The binder covered a patch of β-strands and neighbouring loops on a YdhG-like domain-containing protein from the Terrabacteria group. This surface mixed aromatic and methionine side chains with serines and positively charged residues.

Target sequence: METFEEFLETIENPDHREQTKKVLDWVSESYPELGQRIGWNQPMFTHHGTFILAFSTSKKHLAVSPEKAGIDYFADEIRKAGHDHSKMLVRFPWGKPVDYELLGKMIEFNIKDKAECTTFWRK

Starting nanobody (VHH): QVQLQESGGGLVQPGGSLRLSCAASGFTIGGHSMSWVRQAPGEGREWVSGILALGDITDYADSVKGRFTIARDNVKNTLYLLMDSLKSDDTAVYYCAKPKKIFYINEPEEYDSWGQGTQVTVSS

The two are predicted to dock like this:
């Protein structure tokens, strides 16, 4: 798998596919400075070769990861917004709106916090 | 096919140490996230530790932090769990597991491959 379009084609439910496409397009258009790649069959956004944000899907949700540090930094906002999350993921159930404001905050946080990062992962 | 086989379990006294091994075949262990999960008698599965694909980024459950160390050897295609300062509460079957996706390291419901487990018993 080499492209975001190939990733989208793996999503069987057409409504899930369309919502995922809208989110990926929004990130691409809002942050055109980010590089794009497929890593571990998942769409990823990078900056200067370092990881910024990735998406994945399941039967129940669209998931986003900003690394563990991004989850930790926004933990209060995630909880107050009522989003389900784990140590590394925020989950947006299908049929509910995606929190684009949070996405933007996580992206901008990682760009700034990782500005001098020379490795794919933080640290 | 993907296979994971744990070894190194056994009976140990409190305060003792063990080193668990998980031999992987059918895939390259360094290119994937990997996890250790344990299950004590009559309890659900408890995530213990994970290591991200690429590099040595690791994480631990609070109950084992500072006592357990996850590591992998890409040459031997083997995952390790070094367990020090063992307590009776560490008694469980320990499983090596592979998440479906790299960020699901602490979500056992999202793993696609499991070893058969190795018993660790901590008792005097």
């Amino acid at each position: 798998m080499e492209t975001f379009e190939e990733f989208l084609e793996t999503i069987e439910n057409p409504d899930h596919r369309e919502q995922t496409k809208k989110v990926l397009d929004w990130v691409s258009e809002s942050y055109p400075e980010l590089g794009q790649r497929i890593g571990w069959n998942q769409p990823m956004f990078t900056h200067h070769g370092t990881f910024i944000l990735a998406f994945s899907t399941s039967k129940k949700h669209l998931a986003v990861s900003p690394e563990k540090a991004g989850i930790d930094y926004f933990a209060d906002e995630i909880r107050k917004a009522g989003h389900d999350h784990s140590k590394m993921l925020v989950r947006f159930p299908w049929g509910k709106p995606v929190d684009y404001e949070l996405l933007g905050k996580m992206i901008e946080f990682n760009i700034k916090d990782k500005a001098e990062c020379t490795t794919f992962w933080r640290k | 096919q993907v296979q994971l086989q744990e070894s190194g379990g056994g009976l140990v006294q409190p305060g003792g140490s063990l080193r668990l091994s998980c031999a992987a075949s059918g895939f390259t262990i360094g290119g994937h996230s990997m996890s250790w999960v344990r299950q004590a008698p009559g309890e659900g599965r408890e995530w213990v530790s994970g290591i991200l694909a690429l590099g040595d980024i690791t994480d631990y459950a609070d109950s084992v932090k500072g006592r357990f160390t996850i590591a992998r050897d890409n040459v031997k295609n083997t995952l390790y769990l070094l367990m020090d300062s063992l307590k009776s509460d560490d008694t469980a079957v320990y499983y090596c597991a592979k998440p479906k996706k790299i960020f699901y390291i602490n979500e056992p419901e999202e793993y696609d491959s499991w070893g058969q487990g190795t018993q660790v018993t901590v008792s005097s």

All structures and binding effects here were a model's predictions, presumably reasonable but never measured. Numbering ran sequentially along each chain, not by an antibody scheme. The binder's CDR3 lay across the target's strands, while CDR1 reached target Trp40 and CDR2 met both Trp40 and Trp121.

The first mutant was D59S/F103K. In CDR2, Asp59 had touched target Lys68 and formed a salt bridge with Lys87. In CDR3, Phe103 had nestled among target Phe51, Ala54, Ser65, Met88, Leu89 and Trp121. Per the model, the pair probably lowered affinity relative to the start. No reliable pose emerged, and the two mutations' effects could not be separated.

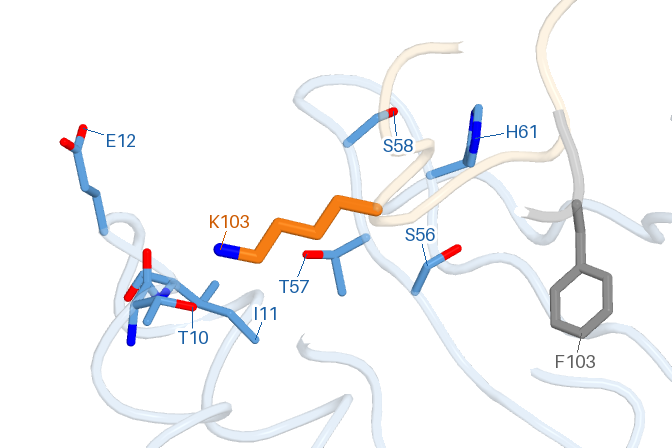
F103K laid onto the earlier pose, with the old side chain gray, the new one orange, and target residues including Ser56, Thr57 and His61 blue. Each close-up shows one of several predicted models, with close polar atoms joined by dashes; the text goes by what most predictions agree on, which may be fewer bonds.

F103L, also made on the starting design, replaced the ring in that largely hydrophobic pocket. The model suggested that it impaired recognition of the target. The binder could not be placed with confidence. Leucine kept the greasy character but presumably lacked the size and flat face of phenylalanine.

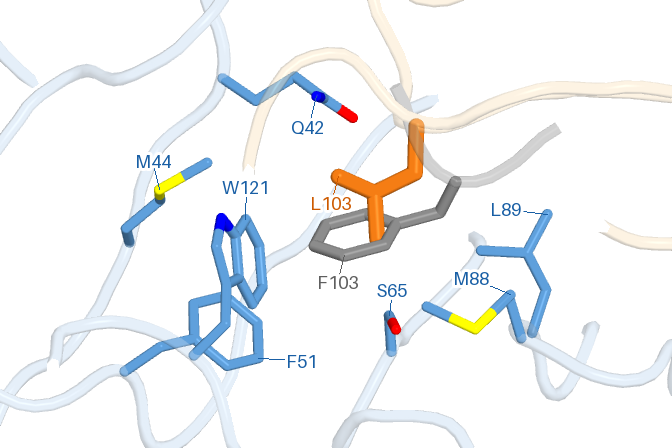
F103L with target Phe51, Met88, Leu89 and Trp121.

F103K alone exchanged the same pocket-filling ring for a flexible, charged chain. Under this mutation, predicted binding was worse, and the pose was uncertain. Lysine thus did harm even with binder Asp59 intact, probably because it fitted the pocket poorly and its charge was costly to bury.

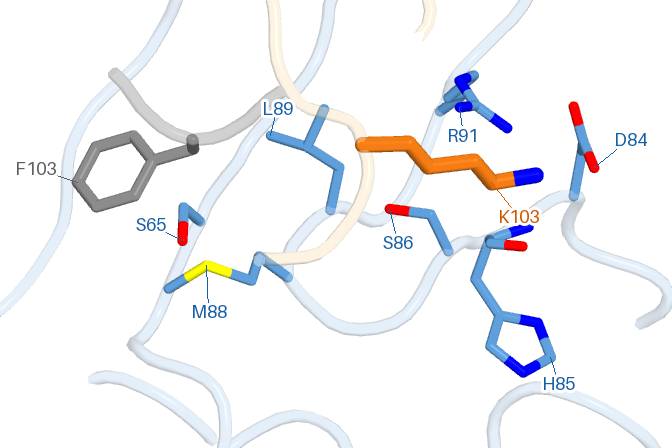
F103K laid onto the earlier pose, near target Ser65, Met88 and Leu89.

L52F/D59Q altered two CDR2 residues: Leu52, which had rested against target Met88 and Trp121, and Asp59, the partner of target Lys87. The predicted call was reduced binding. No dependable complex was obtained, leaving crowding by the ring and loss of the charge pair as possible causes.

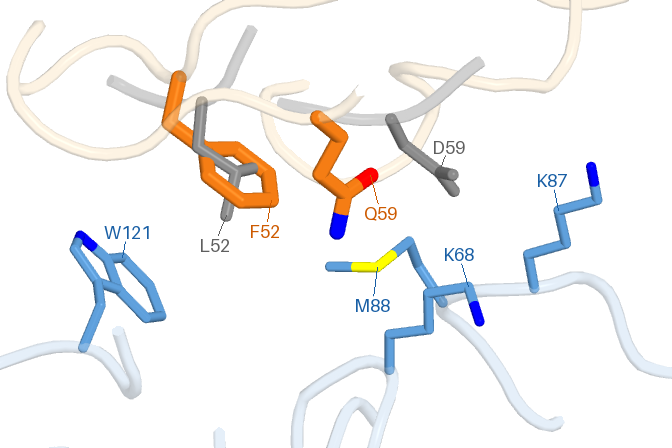
L52F/D59Q with target Lys68, Lys87, Met88 and Trp121.

N106D changed a CDR3 asparagine that had leaned on target Lys87. Per the model, it probably boosted affinity greatly, and it replaced the start as the best design so far. Asp106 kept that contact and added a hydrogen bond to the Lys87 backbone. A short carboxylate likely suited both the backbone geometry and the nearby positive charge.

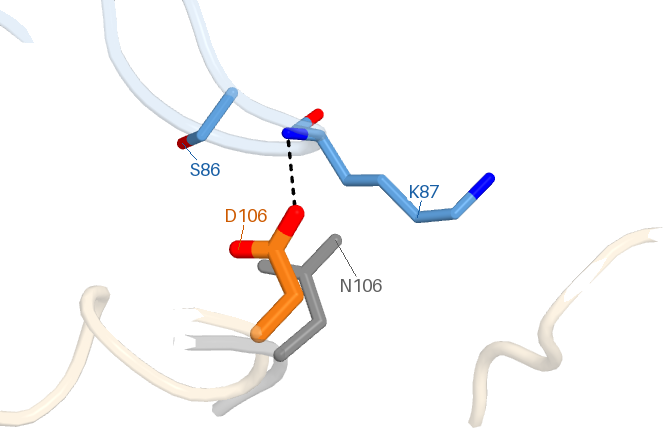
N106D beside target Ser86 and Lys87.

D106P put proline in place of the aspartate bonded to target Lys87. Recognition was predicted to suffer severely, and the binder found no settled pose. Proline's side chain could not accept the hydrogen bond, and its ring may have distorted CDR3.

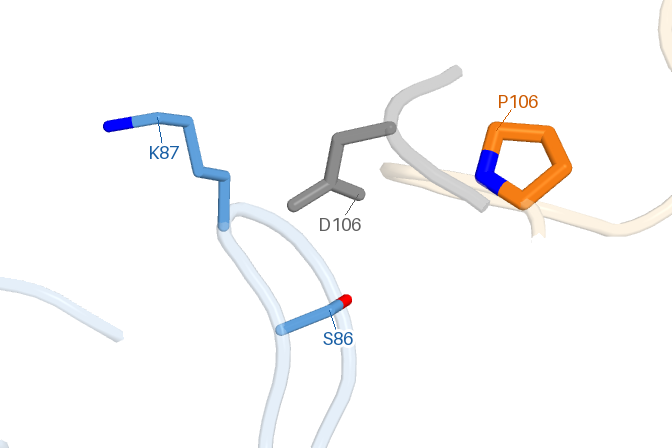
D106P laid onto the earlier pose, beside target Ser86 and Lys87.

D106E lengthened the same partner of target Lys87 by one carbon. Under it, modelled binding was far worse. Glu106 still touched Lys87 but lost the backbone bond. Binder Glu107 also let go of target Ser86, and binder Phe103 of target Met44. Negative charge alone was apparently not enough.

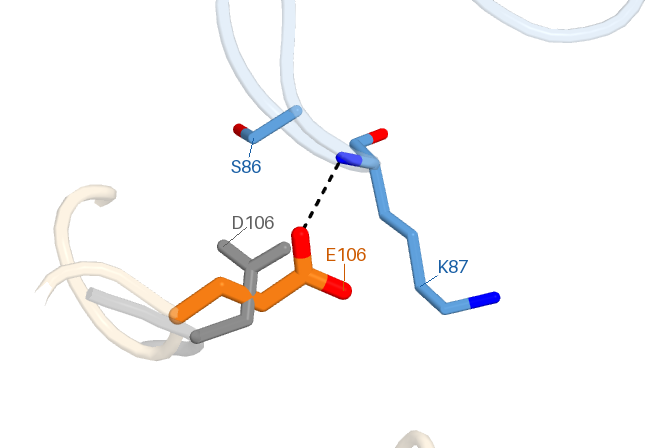
D106E beside target Ser86 and Lys87.

F103N changed the pocket residue, which in the N106D design also reached target Met44. The prediction was sharply reduced binding. Asn103 hydrogen-bonded to target Gln42 and Ser65 and still touched Leu89, but gave up most of the hydrophobic packing. Binder Leu52 lost target Trp121, and binder Lys101 traded its bond to target Thr57 for contact with Gln42. The new polar bonds seemingly could not pay for an underfilled pocket.

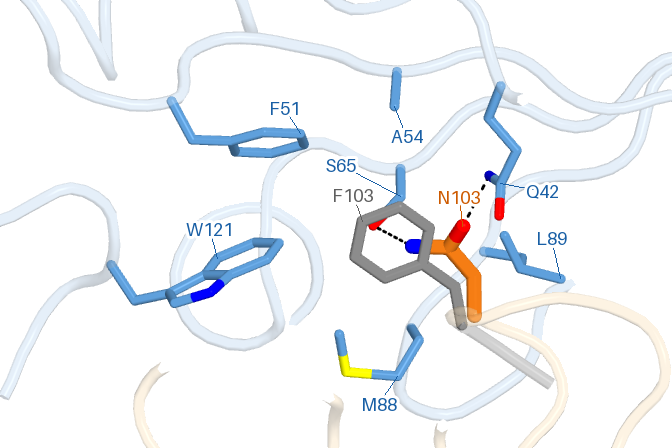
F103N with target Gln42, Phe51, Ser65 and Leu89.

F103Y/E107W added a hydroxyl to the pocket ring and replaced CDR3 Glu107, which had a hydrogen bond to target Ser86 and a salt bridge to Arg91. According to the model, affinity probably fell steeply. There was no trustworthy pose to inspect; a buried hydroxyl, the bulky tryptophan or both might have been responsible.

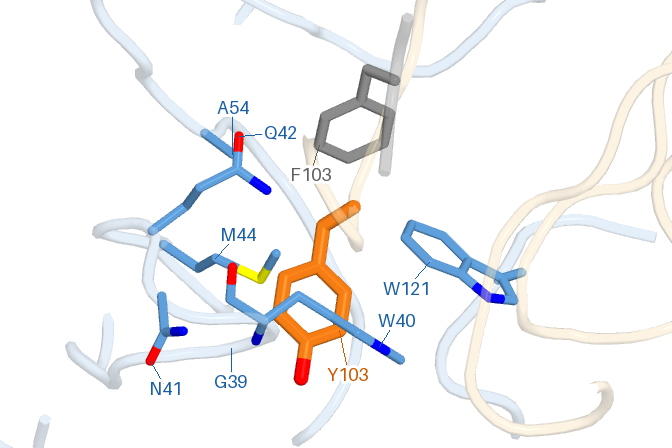
F103Y laid onto the earlier pose, near target Trp40, Gln42, Met44 and Trp121.

L54D changed a CDR2 leucine that had lain against target Trp40 and Phe120, with its backbone hydrogen-bonded to Trp121. Per the model, it probably enhanced recognition, making L54D/N106D the best design so far. Asp54 retained only the Trp40 contact, so the contacts did not explain the gain.

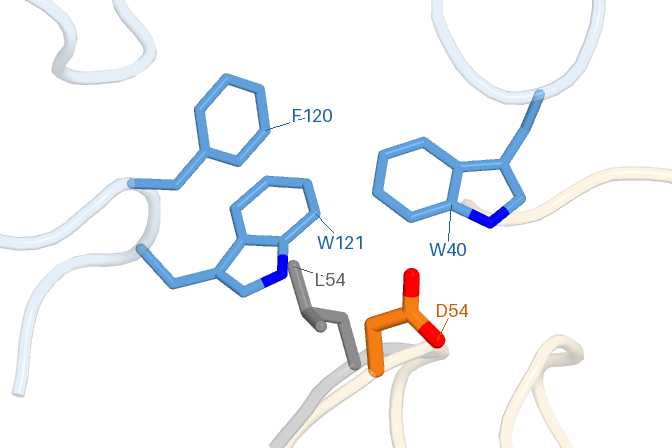
L54D with target Trp40, Phe120 and Trp121.

K101Q replaced a CDR3 lysine that had hydrogen-bonded to the backbone of target Thr57. With glutamine there, computed binding was much worse. Gln101 bonded to target Ser56 instead, suggesting that lysine's reach or charged tip mattered more than simply having a hydrogen bond.

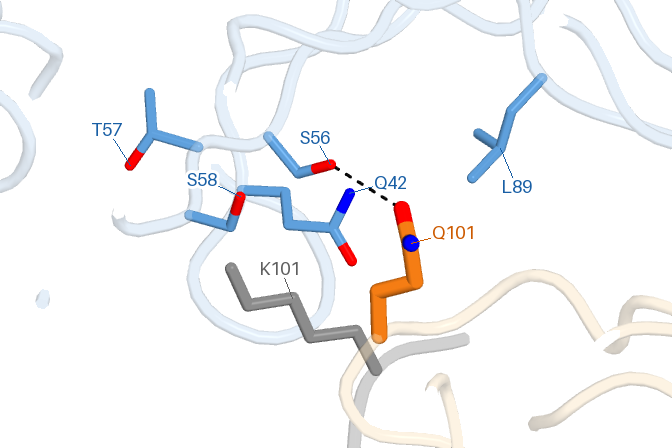
K101Q with target Gln42, Ser56 and Thr57.

D106E was then tried on L54D/N106D, where Asp106 still held the backbone of target Lys87. The predicted call was weaker binding. This time glutamate kept the backbone bond, and binder Tyr104 gained a hydrogen bond to target Ser56. However, binder Asp59 lost its salt bridge to target Lys87, and binder Glu107 its packing against target Ser86. In both backgrounds, the longer chain seemed to unsettle its neighbours.

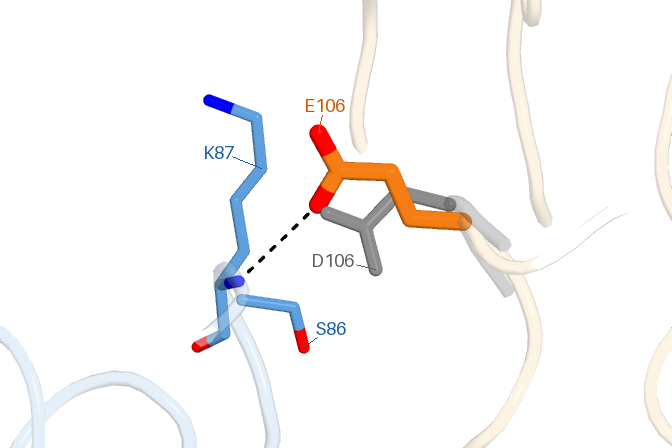
D106E with target Ser86 and Lys87.

G31D/L52R introduced charges at CDR1 Gly31, whose backbone had bonded to target Trp40, and at CDR2 Leu52, which had touched target Met88 and Trp121. The model pointed to a large drop in affinity and gave no convincing pose. Arginine may have been ill suited to those hydrophobic partners, but neither mutation was tested alone.

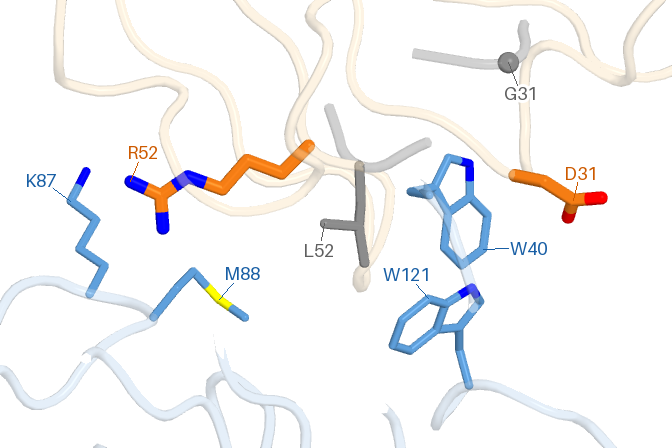
G31D/L52R with target Trp40, Lys87, Met88 and Trp121.

G55S/E107Y changed CDR2 Gly55, which had no steady target contact, and CDR3 Glu107, the partner of target Ser86 and Arg91. Per the model, recognition probably improved, and this became the best design so far. Ser55 only grazed target Trp121, while Tyr107 lay against target His61 and Arg91. Binder Asp54 and Tyr104 gained hydrogen bonds to target Trp40 and Ser56, respectively, while binder Gly31 lost its bond to Trp40. Aromatic packing may have made up for the salt bridge, though the credit belonged to the pair.

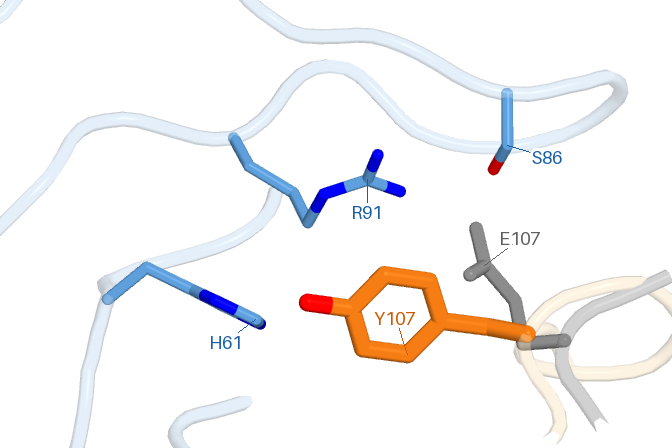
E107Y with target His61, Ser86 and Arg91.

G31R placed arginine where the binder's glycine now merely brushed target Trp40. Under it, predicted binding was essentially unaffected, and the mutation was not kept. Arg31 also made only glancing contact, although binder Asp59 gained a salt bridge to target Lys68. The position was probably too peripheral in this design to matter much.

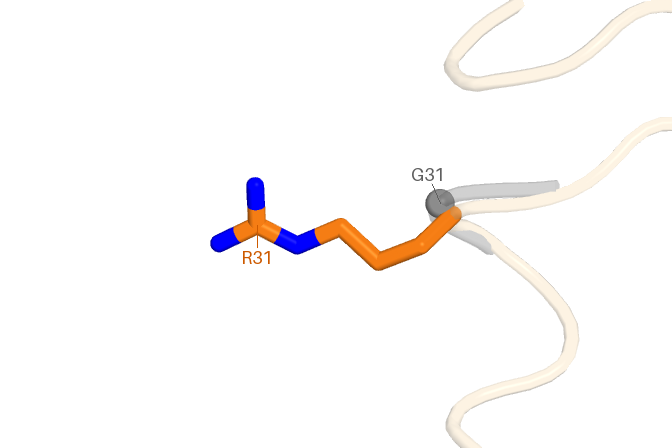
G31R, with no target residue close enough to be drawn.

The best design overall carried L54D/G55S/N106D/E107Y. It had a confidently modelled interface and was predicted to bind far better than the start.

Final sequence: QVQLQESGGGLVQPGGSLRLSCAASGFTIGGHSMSWVRQAPGEGREWVSGILADSDITDYADSVKGRFTIARDNVKNTLYLLMDSLKSDDTAVYYCAKPKKIFYIDYPEEYDSWGQGTQVTVSS

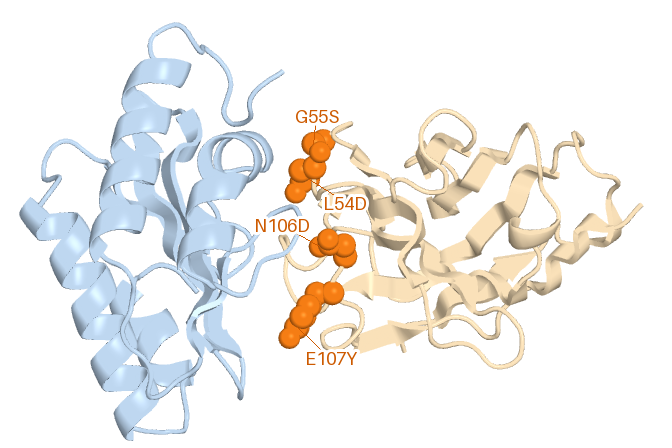
The final complex, with the target pale blue, the binder pale orange and the mutated side chains as orange spheres.

The predictions favored a binder anchored through CDR3: phenylalanine at 103 in the target's hydrophobic pocket, a short aspartate at 106 against the backbone of target Lys87, and lysine at 101 reaching target Thr57. Around that core, they favored aspartate at 54 beside target Trp40, and serine at 55 together with tyrosine at 107, with binder Leu52 retained against target Met88 and Trp121. They argued against leucine, asparagine or lysine at 103, glutamate or proline at 106, and glutamine at 101. Larger residues at 52, removal of the acid at 59, and F103Y/E107W also looked unfavorable, though only on the evidence of paired mutations.